# Mutating an antibody Fv against a DUF6456 domain-containing protein

The antibody Fv studied here covers a largely helical surface of a DUF6456 domain-containing protein, along with the loops joining those helices. Small and aliphatic side chains lie among charged ones on this surface.

Target sequence: MASRGVLDPAQVAAADRFRALFEAMGGKGAGAIDYGRERVDGGKAREPITERQMNAGRELARCRDLLGARLYGLVCAVCGEGYALHEVAGKEKRARLVAADMLRMGLDDLAAMWRLATRR

Starting Fv: VH: EVQLVQSGAEVKKPGSSVKVSCKASGYTFIYHSISWVRQAPGQGLEWMGEINPLTRIEYYAQKFQGRVTITADESTSTAYMELSSLRSEDTAVYYCARIMQSDPWGFDYWGQGTLVTVSS VL: NFMLTQPHSVSESPGKTVTISCTRSSGSIRSGNVQWYQQRPGSAPTTVIYRYDQRLSGVPDRFSGSIDSSSNSASLTISGLKTEDEADYYCQSYDDDVEETVFGGGTKLTVL

Predicted structure:
Amino acid sequence: MASRGVLDPAQVAAADRFRALFEAMGGKGAGAIDYGRERVDGGKAREPITERQMNAGRELARCRDLLGARLYGLVCAVCGEGYALHEVAGKEKRARLVAADMLRMGLDDLAAMWRLATRR
Amino acid sequence: EVQLVQSGAEVKKPGSSVKVSCKASGYTFIYHSISWVRQAPGQGLEWMGEINPLTRIEYYAQKFQGRVTITADESTSTAYMELSSLRSEDTAVYYCARIMQSDPWGFDYWGQGTLVTVSS
Amino acid sequence: NFMLTQPHSVSESPGKTVTISCTRSSGSIRSGNVQWYQQRPGSAPTTVIYRYDQRLSGVPDRFSGSIDSSSNSASLTISGLKTEDEADYYCQSYDDDVEETVFGGGTKLTVL
């Protein structure tokens, strides 16, 4: 995840929750999951596609619908995959500042959706 | 796997405009900037400009400022370069090239090139 | 703001070694990274070297890159020359002051 020094507590909480959802999907976004497929080993599955995986997939789909492709892609890259911000924003200082603002906006929207914001 | 496929060759009259497309596939489009580079017959490579699809920040070589417009459509994973007020000196092969993610100072994949011929 | 100067042409026999220079006119060659591209006749460029001396995946190890701060230059060295190495070679760097990508003028390598 990007530096915690640039995120407020609600944004950090949103990022942490997003990462947990992302990891529950095996490191894939909502668009990558095959809801109809189970993973098995030798005829004894540890678990089918779990309720946790299905719930995570639905929640990630909500995130994508809320954020749109660009903000969702950025949050996936930084909070999910763990890319540094400059690895997706490019080398220029201005580009990194724009991407940082985009990341904060996306996390603010997720925090609001999950009611992690502290004020009304 | 990663491919950049450009639109076909064009013949244009002086004073007109040309718009070349570059369709990207095999990767997450918004994670990489796209540059446009041209090459006049028998001449070297000349950088024209670049767009970051994530931030939508555009960069233009000073030589082309005011005549070139570079855009990107995330929904179709396609970058565009439009050059206006064409002159015979604009006869060239136009390439799109993808900026490397981990080292954003250089290109890792190139389109096949689009010949634009400007003649009266 | 700066130019990258390459020799116009170089030639050498198969099996031998050739070095192509890329000299930066102002500011340090260490600013902005140096890449090298190969362009065979009638084809699009392909990337050979990035960040001075790193080979792109699939590039033979007979291609190598280096830097010389005292001459403010980068170099592409091709050992064990093969006829398929006959191509134009371009160095490229980045001008952070004006935010522009800069190419060298290109070098035509003739093998025998």

Residues are numbered sequentially along each chain, not by an antibody convention. Every statement about binding rests on a prediction, with structures and outcomes alike computed rather than measured.

Initially, heavy-chain loop CDR-H1 lies against target Gly73 and Ala77, while CDR-H2 covers the hydrophobic Leu74, Val98 and Met102. CDR-H3 and light-chain CDR-L3 meet the target loop around Lys91. Each candidate is made from the working design, the best so far, and compared with it.

## Candidate 1: heavy-chain p.Ser102Gly + light-chain p.Glu99Lys

With this pair, the modelled interface deteriorates. Light-chain Glu99 forms a salt bridge with target Arg94, whereas lysine rests against target Glu92. Heavy-chain Gly102 only grazes target Glu87, where serine has no lasting contact. The lost bridge or a more flexible CDR-H3 could be responsible, and neither mutation is kept.

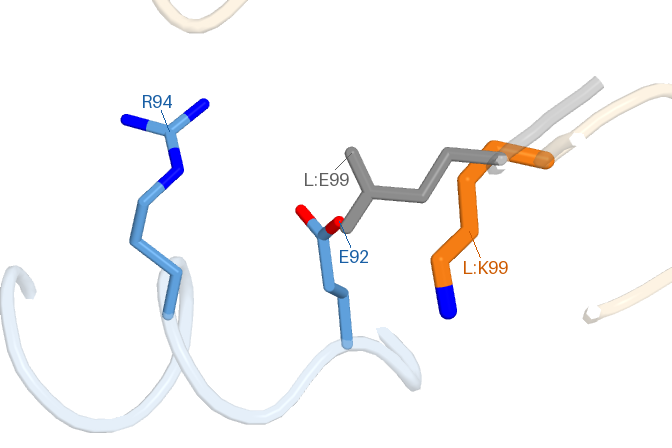
Light-chain p.Glu99Lys is shown with the old side chain gray, the new one orange, and target Glu92 and Arg94 blue. In every panel, a dashed line is a polar contact in that particular model; some don't hold up in repeat predictions, and the text doesn't count them.

## Candidate 2: heavy-chain p.Tyr31Trp

Tryptophan makes the modelled interface deteriorate sharply. Heavy-chain Tyr31 hydrogen-bonds to the backbone of target Gly73 and fits against Gly73, Ala77 and Val88. The mutant cannot be placed reliably, perhaps because the larger ring does not fit these particular surroundings.

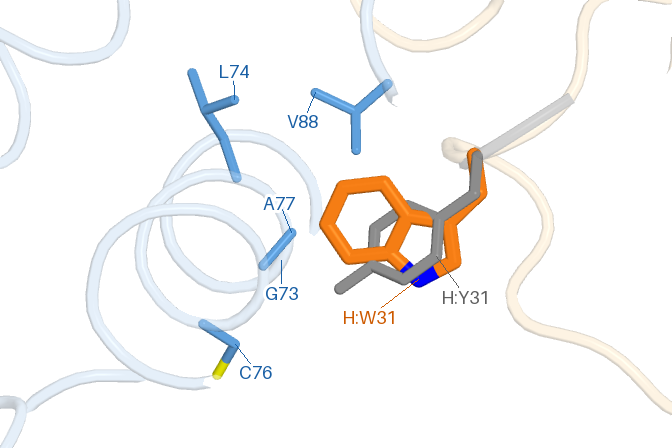
Heavy-chain p.Tyr31Trp appears beside target Gly73, Ala77 and Val88.

## Candidate 3: heavy-chain p.Tyr31Asp

Aspartate also brings a large deterioration, leaving no dependable model of the complex. A short, charged side chain probably cannot replace tyrosine's packing, and burying it means stripping away water. Tyrosine stays.

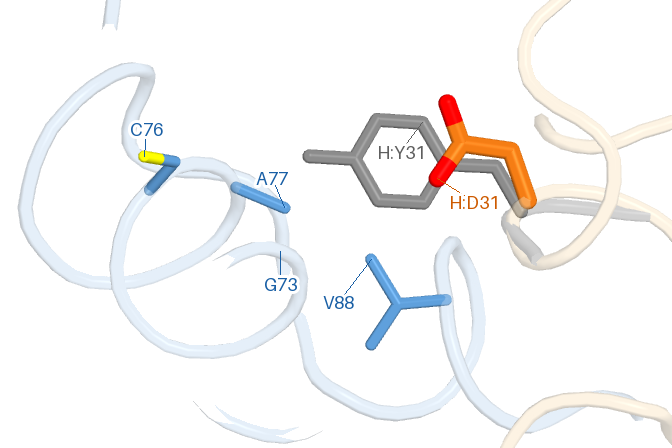
Heavy-chain p.Tyr31Asp appears beside target Gly73, Ala77 and Val88.

## Candidate 4: heavy-chain p.Thr55Glu

The modelled interface fares about the same with glutamate, although the Fv docks differently. Heavy-chain Thr55 touches target Val98. In the new pose, glutamate forms a salt bridge with target Arg104 and a backbone hydrogen bond to Arg96, and meets Leu97 and Ala100, but lies near the like-charged Asp101. These new contacts bring no net gain, so the starting design is retained.

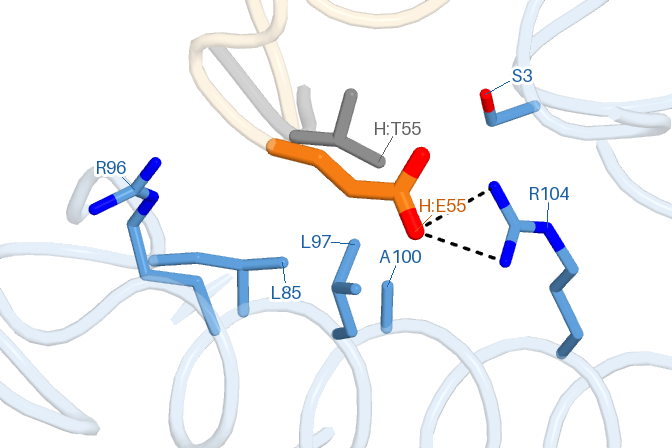
Heavy-chain p.Thr55Glu is shown near target Arg96, Leu97 and Arg104, with the old binder laid onto the new pose.

## Candidate 5: heavy-chain p.Leu54Ile + p.Gln101Arg

The modelled interface improves, and both mutations enter the working design. Heavy-chain Ile54 keeps leucine's backbone hydrogen bond to target Arg70 and its packing against Leu74 and Met102, but leaves Val88. Heavy-chain Arg101 preserves glutamine's contact with target Glu87 and also reaches Tyr83, adding packing and a hydrogen bond.

Elsewhere, heavy-chain Asn52 gains a hydrogen bond to the backbone of target Val88. Heavy-chain Tyr31 loses its bond to target Gly73 and its contact with Val88, now lying against Ala77, Glu81 and Tyr83. Arginine's reach may explain the gain, but neither mutation is tested alone.

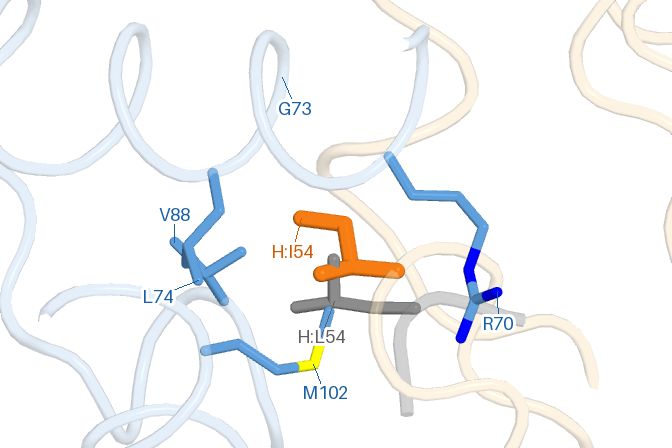
Heavy-chain p.Leu54Ile is drawn with target Arg70, Leu74, Val88 and Met102.

## Candidate 6: heavy-chain p.Arg56Asp

Reversing this charge causes the modelled interface to deteriorate greatly. Heavy-chain Arg56 lies against target Arg70, so an acid might seem a better partner, yet no reliable pose emerges. Arginines can stack despite their like charges, and that packing may matter more here than repulsion.

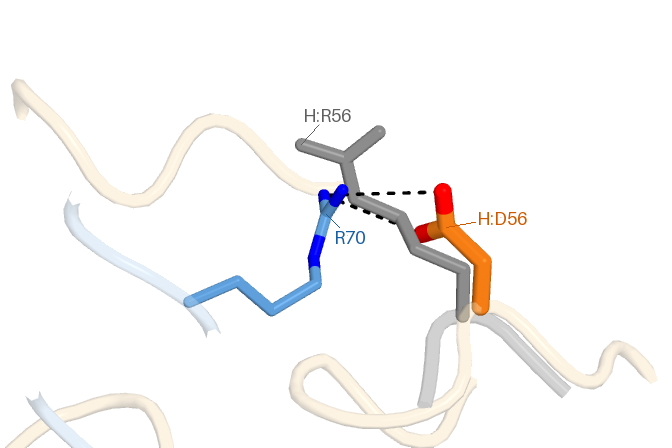
Heavy-chain p.Arg56Asp is shown beside target Arg70.

## Candidate 7: heavy-chain p.Arg56Gln + p.Trp105Gln

With two glutamines, the modelled interface deteriorates. Heavy-chain positions 56 and 105 still touch target Arg70 and Lys91, respectively, but CDR-H2 loses packing against target Ala89 and Ala99. The smaller side chains may offer less supporting surface. Both are discarded.

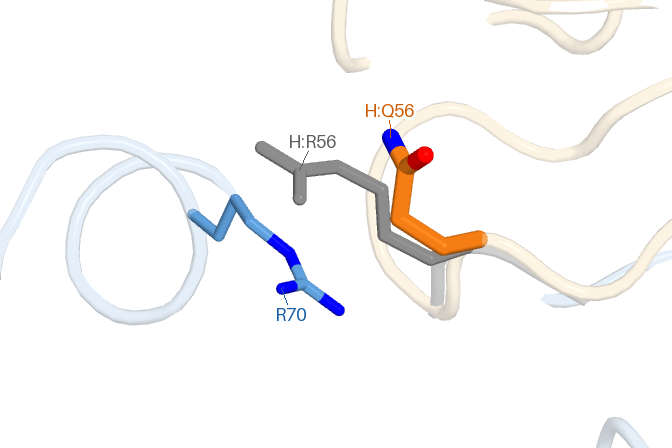
Heavy-chain p.Arg56Gln is shown beside target Arg70.

## Candidate 8: heavy-chain p.Tyr31Trp

On the current working design, tryptophan improves the modelled interface greatly and is carried forward. Like the tyrosine it replaces, it contacts target Ala77, Glu81 and Tyr83, but it also reaches Cys76 and restores the hydrogen bond to the Gly73 backbone.

The same mutation is strongly unfavorable in candidate 2, and the two backgrounds differ only at heavy-chain positions 54 and 101. Those changes apparently create a setting that suits the indole ring. A mutation's value can thus depend on the rest of the sequence.

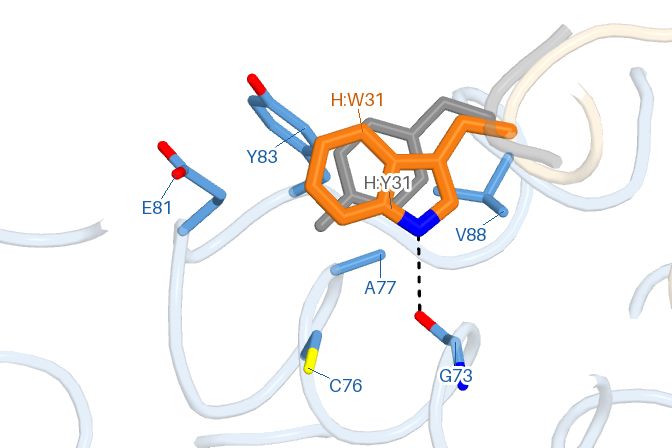
Heavy-chain p.Tyr31Trp is drawn with target Gly73, Cys76, Ala77, Glu81 and Tyr83.

## Candidate 9: heavy-chain p.Arg101Leu

A large deterioration follows the change to leucine. It touches target Tyr83 and Val88 but lacks arginine's hydrogen bond to Tyr83 and contact with Glu87. This single mutation suggests that the site rewards a long, positively charged hydrogen-bond donor, so arginine stays.

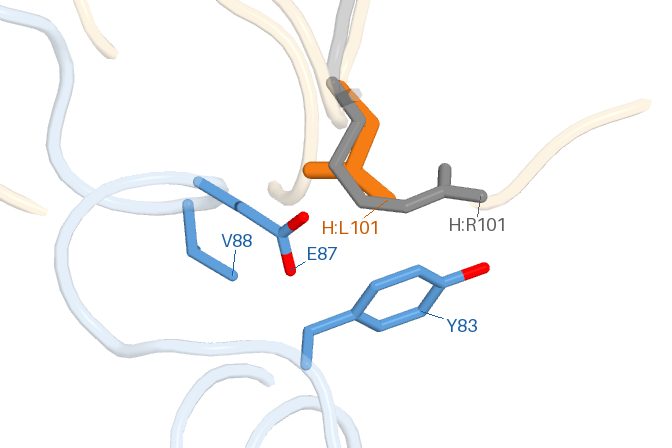
Heavy-chain p.Arg101Leu appears with target Tyr83, Glu87 and Val88.

## Candidate 10: heavy-chain p.Ile30Gln + p.Tyr59His

The modelled interface deteriorates severely, and the Fv's placement becomes uncertain. In the working design, heavy-chain Ile30 covers target Gly73 and heavy-chain Tyr59 leans on target Glu92. Greater polarity at the first site or a smaller ring at the second could disturb that packing.

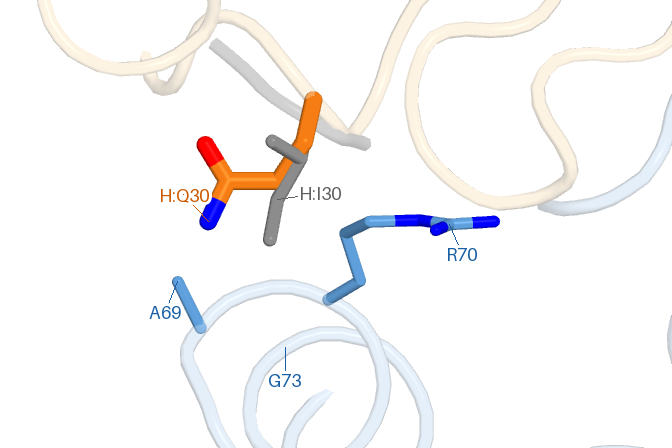
Heavy-chain p.Ile30Gln appears with target Ala69, Arg70 and Gly73.

## Candidate 11: heavy-chain p.Arg56Gly + light-chain p.Thr101Asp

This combination gives a much poorer prediction, with no trustworthy pose. Glycine removes the side chain that meets target Arg70, while light-chain Thr101 has no stable target contact to lose. Candidate 6 points toward the missing arginine, although the added acid could act indirectly.

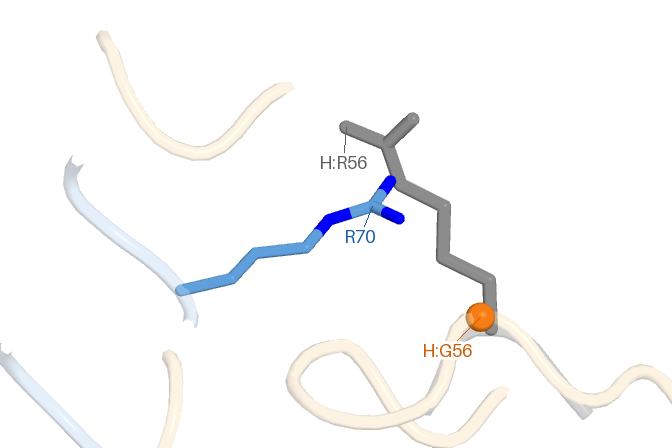
Heavy-chain p.Arg56Gly is shown beside target Arg70.

## Candidate 12: heavy-chain p.Trp31Phe + p.Ile57Leu

Together these mutations make the modelled interface deteriorate sharply, and the pose is unresolved. Phenylalanine lacks the ring NH that lets tryptophan bond to the backbone of target Gly73. Leucine reshapes a side chain lying against target Arg94, Ala95 and Val98. The lost donor is a plausible cause, though it is not isolated.

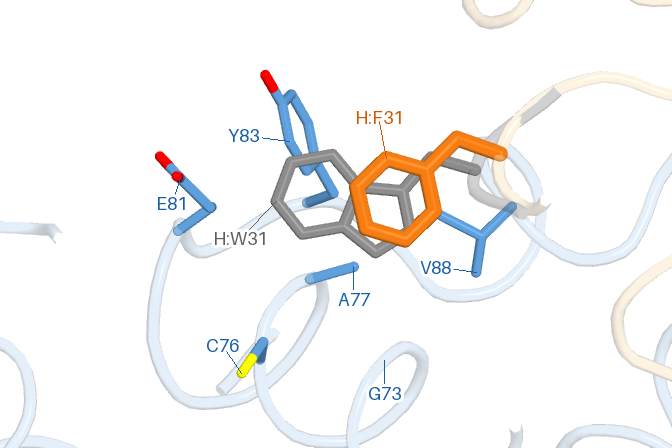
Heavy-chain p.Trp31Phe is drawn with target Gly73, Cys76, Ala77 and Tyr83.

## Candidate 13: heavy-chain p.Ile54Leu + light-chain p.Asn33Thr

Here the modelled interface deteriorates greatly, with no convincing placement. Heavy-chain Ile54 contacts target Leu74 and Met102, while light-chain Asn33 makes no persistent target contact. Leucine fits position 54 in the starting design, so the contacts do not explain this loss.

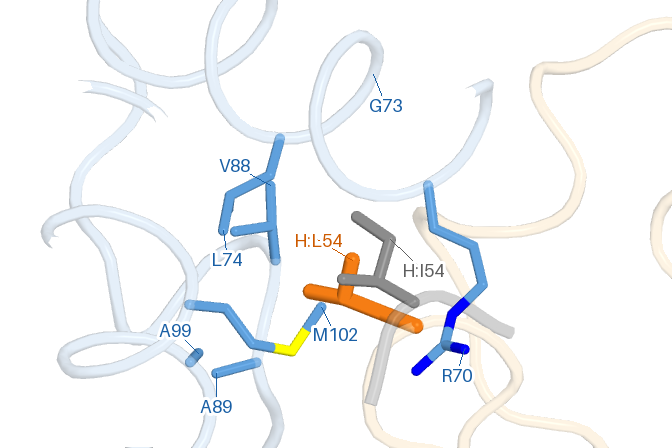
Heavy-chain p.Ile54Leu appears with target Arg70, Leu74 and Met102.

## Candidate 14: heavy-chain p.Ile57Trp + p.Trp105Tyr

A steep deterioration accompanies this pair, and no reliable complex is predicted. Tryptophan may be too bulky for isoleucine's place against target Arg94, Ala95 and Val98. Alternatively, tyrosine may cover target Lys91 less well than heavy-chain Trp105 does.

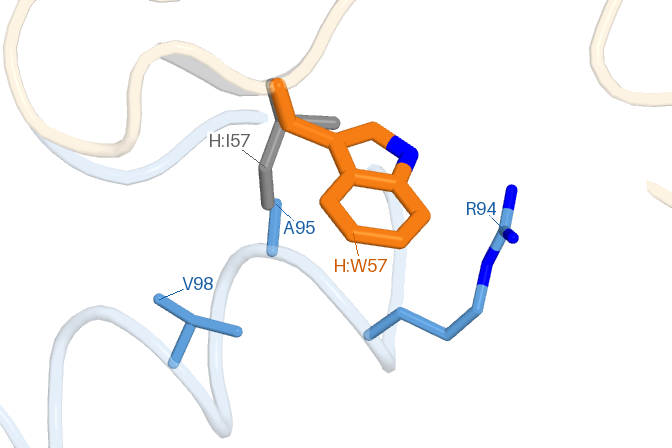
Heavy-chain p.Ile57Trp is shown with target Arg94, Ala95 and Val98.

## Candidate 15: heavy-chain p.Trp31Tyr + light-chain p.Asp96Ser

The modelled interface deteriorates markedly. Tyrosine keeps contact with target Ala77, Glu81 and Tyr83 but loses Cys76 and the Gly73 hydrogen bond. Neither residue at light-chain position 96 steadily engages the target, so undoing candidate 8 is the likelier cause.

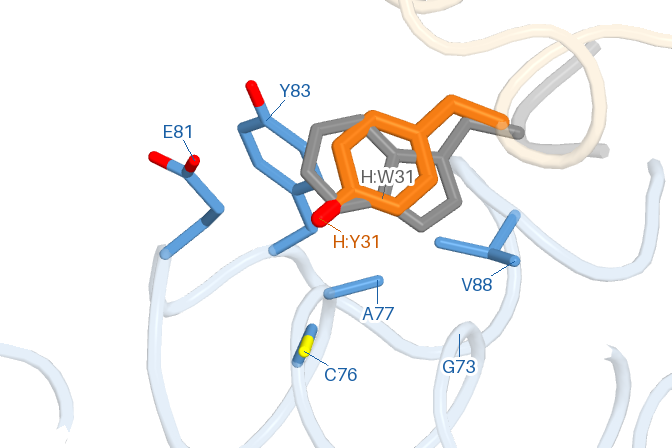
Heavy-chain p.Trp31Tyr is drawn with target Gly73, Cys76, Ala77, Glu81 and Tyr83.

## Candidate 16: heavy-chain p.Thr28Ile + p.Ile57Leu

With these two mutations the modelled interface improves, and both are kept. Heavy-chain Ile28 reaches target Ala30, whereas threonine has no consistent contact. Heavy-chain Leu57 retains isoleucine's packing against target Arg94, Ala95 and Val98. Heavy-chain Trp31, Thr55 and Trp105 gain contacts with target Ala30, Met102 and His86, respectively, although heavy-chain Ile30 leaves target Gly73.

Broader nonpolar packing probably helps, but the credit cannot be divided. Leucine's acceptance here also strengthens the suspicion that phenylalanine causes the loss in candidate 12.

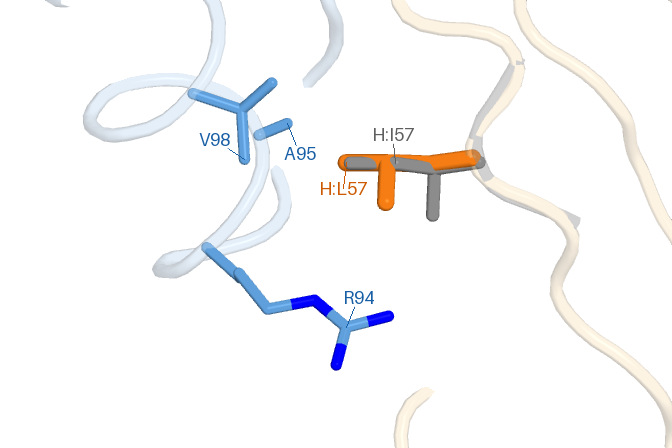
Heavy-chain p.Ile57Leu is shown with target Arg94, Ala95 and Val98.

## Candidate 17: heavy-chain p.Ile54Trp + light-chain p.Tyr94Asn

The modelled interface deteriorates severely under this pair, leaving no credible pose. Tryptophan may crowd the space isoleucine fills beside target Leu74 and Met102, while asparagine removes the light-chain ring that rests against target Lys91. Neither is adopted.

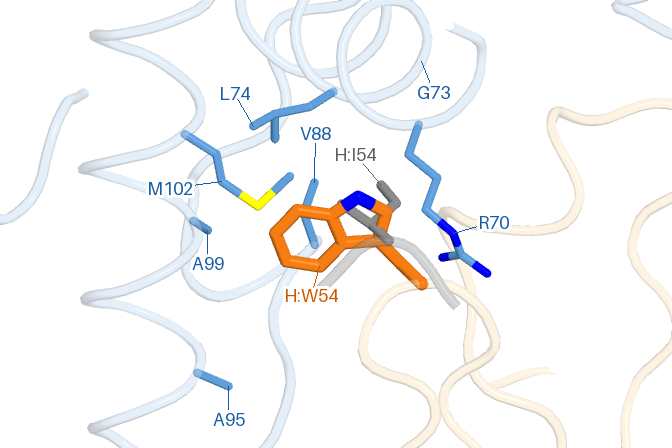
Heavy-chain p.Ile54Trp appears with target Arg70, Leu74 and Met102.

## The resulting design and what the target favors

Candidate 16 is the best design overall, carrying heavy-chain p.Thr28Ile + p.Tyr31Trp + p.Leu54Ile + p.Ile57Leu + p.Gln101Arg. Its interface is confidently predicted and far better than the starting model's.

Final Fv: VH: EVQLVQSGAEVKKPGSSVKVSCKASGYIFIWHSISWVRQAPGQGLEWMGEINPITRLEYYAQKFQGRVTITADESTSTAYMELSSLRSEDTAVYYCARIMRSDPWGFDYWGQGTLVTVSS VL: NFMLTQPHSVSESPGKTVTISCTRSSGSIRSGNVQWYQQRPGSAPTTVIYRYDQRLSGVPDRFSGSIDSSSNSASLTISGLKTEDEADYYCQSYDDDVEETVFGGGTKLTVL

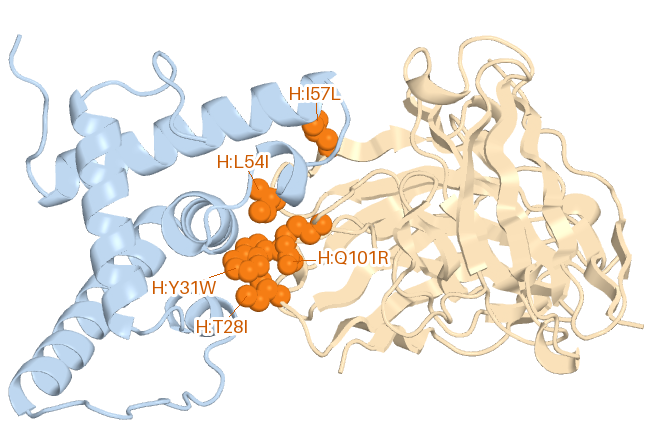
The whole final complex shows the target in pale blue, the binder in pale orange, and side chains that differ from the start as orange spheres.

The predictions favor an interface carried mainly by the heavy chain. Heavy-chain position 31 suits tryptophan, which combines broad packing with a hydrogen bond to target Gly73, but this preference appears only once heavy-chain Ile54 and Arg101 are present. The arginine supplies a long polar side chain that reaches target Tyr83 and Glu87.

Medium-sized aliphatic residues suit heavy-chain positions 28, 54 and 57, facing target Ala30, the Leu74 and Met102 patch, and the helix around Val98, respectively. The models also favor keeping heavy-chain Arg56 against target Arg70, and the rings of heavy-chain Trp105 and light-chain Tyr94 against target Lys91.

Single mutations argue against aspartate at heavy-chain positions 31 and 56 and leucine at 101. Paired mutations caution, less firmly, against bulky rings at heavy-chain positions 54 and 57 and charge reversal at light-chain position 99. On this surface, close packing and well-placed hydrogen bonds appear to guide predicted binding better than charge matching alone.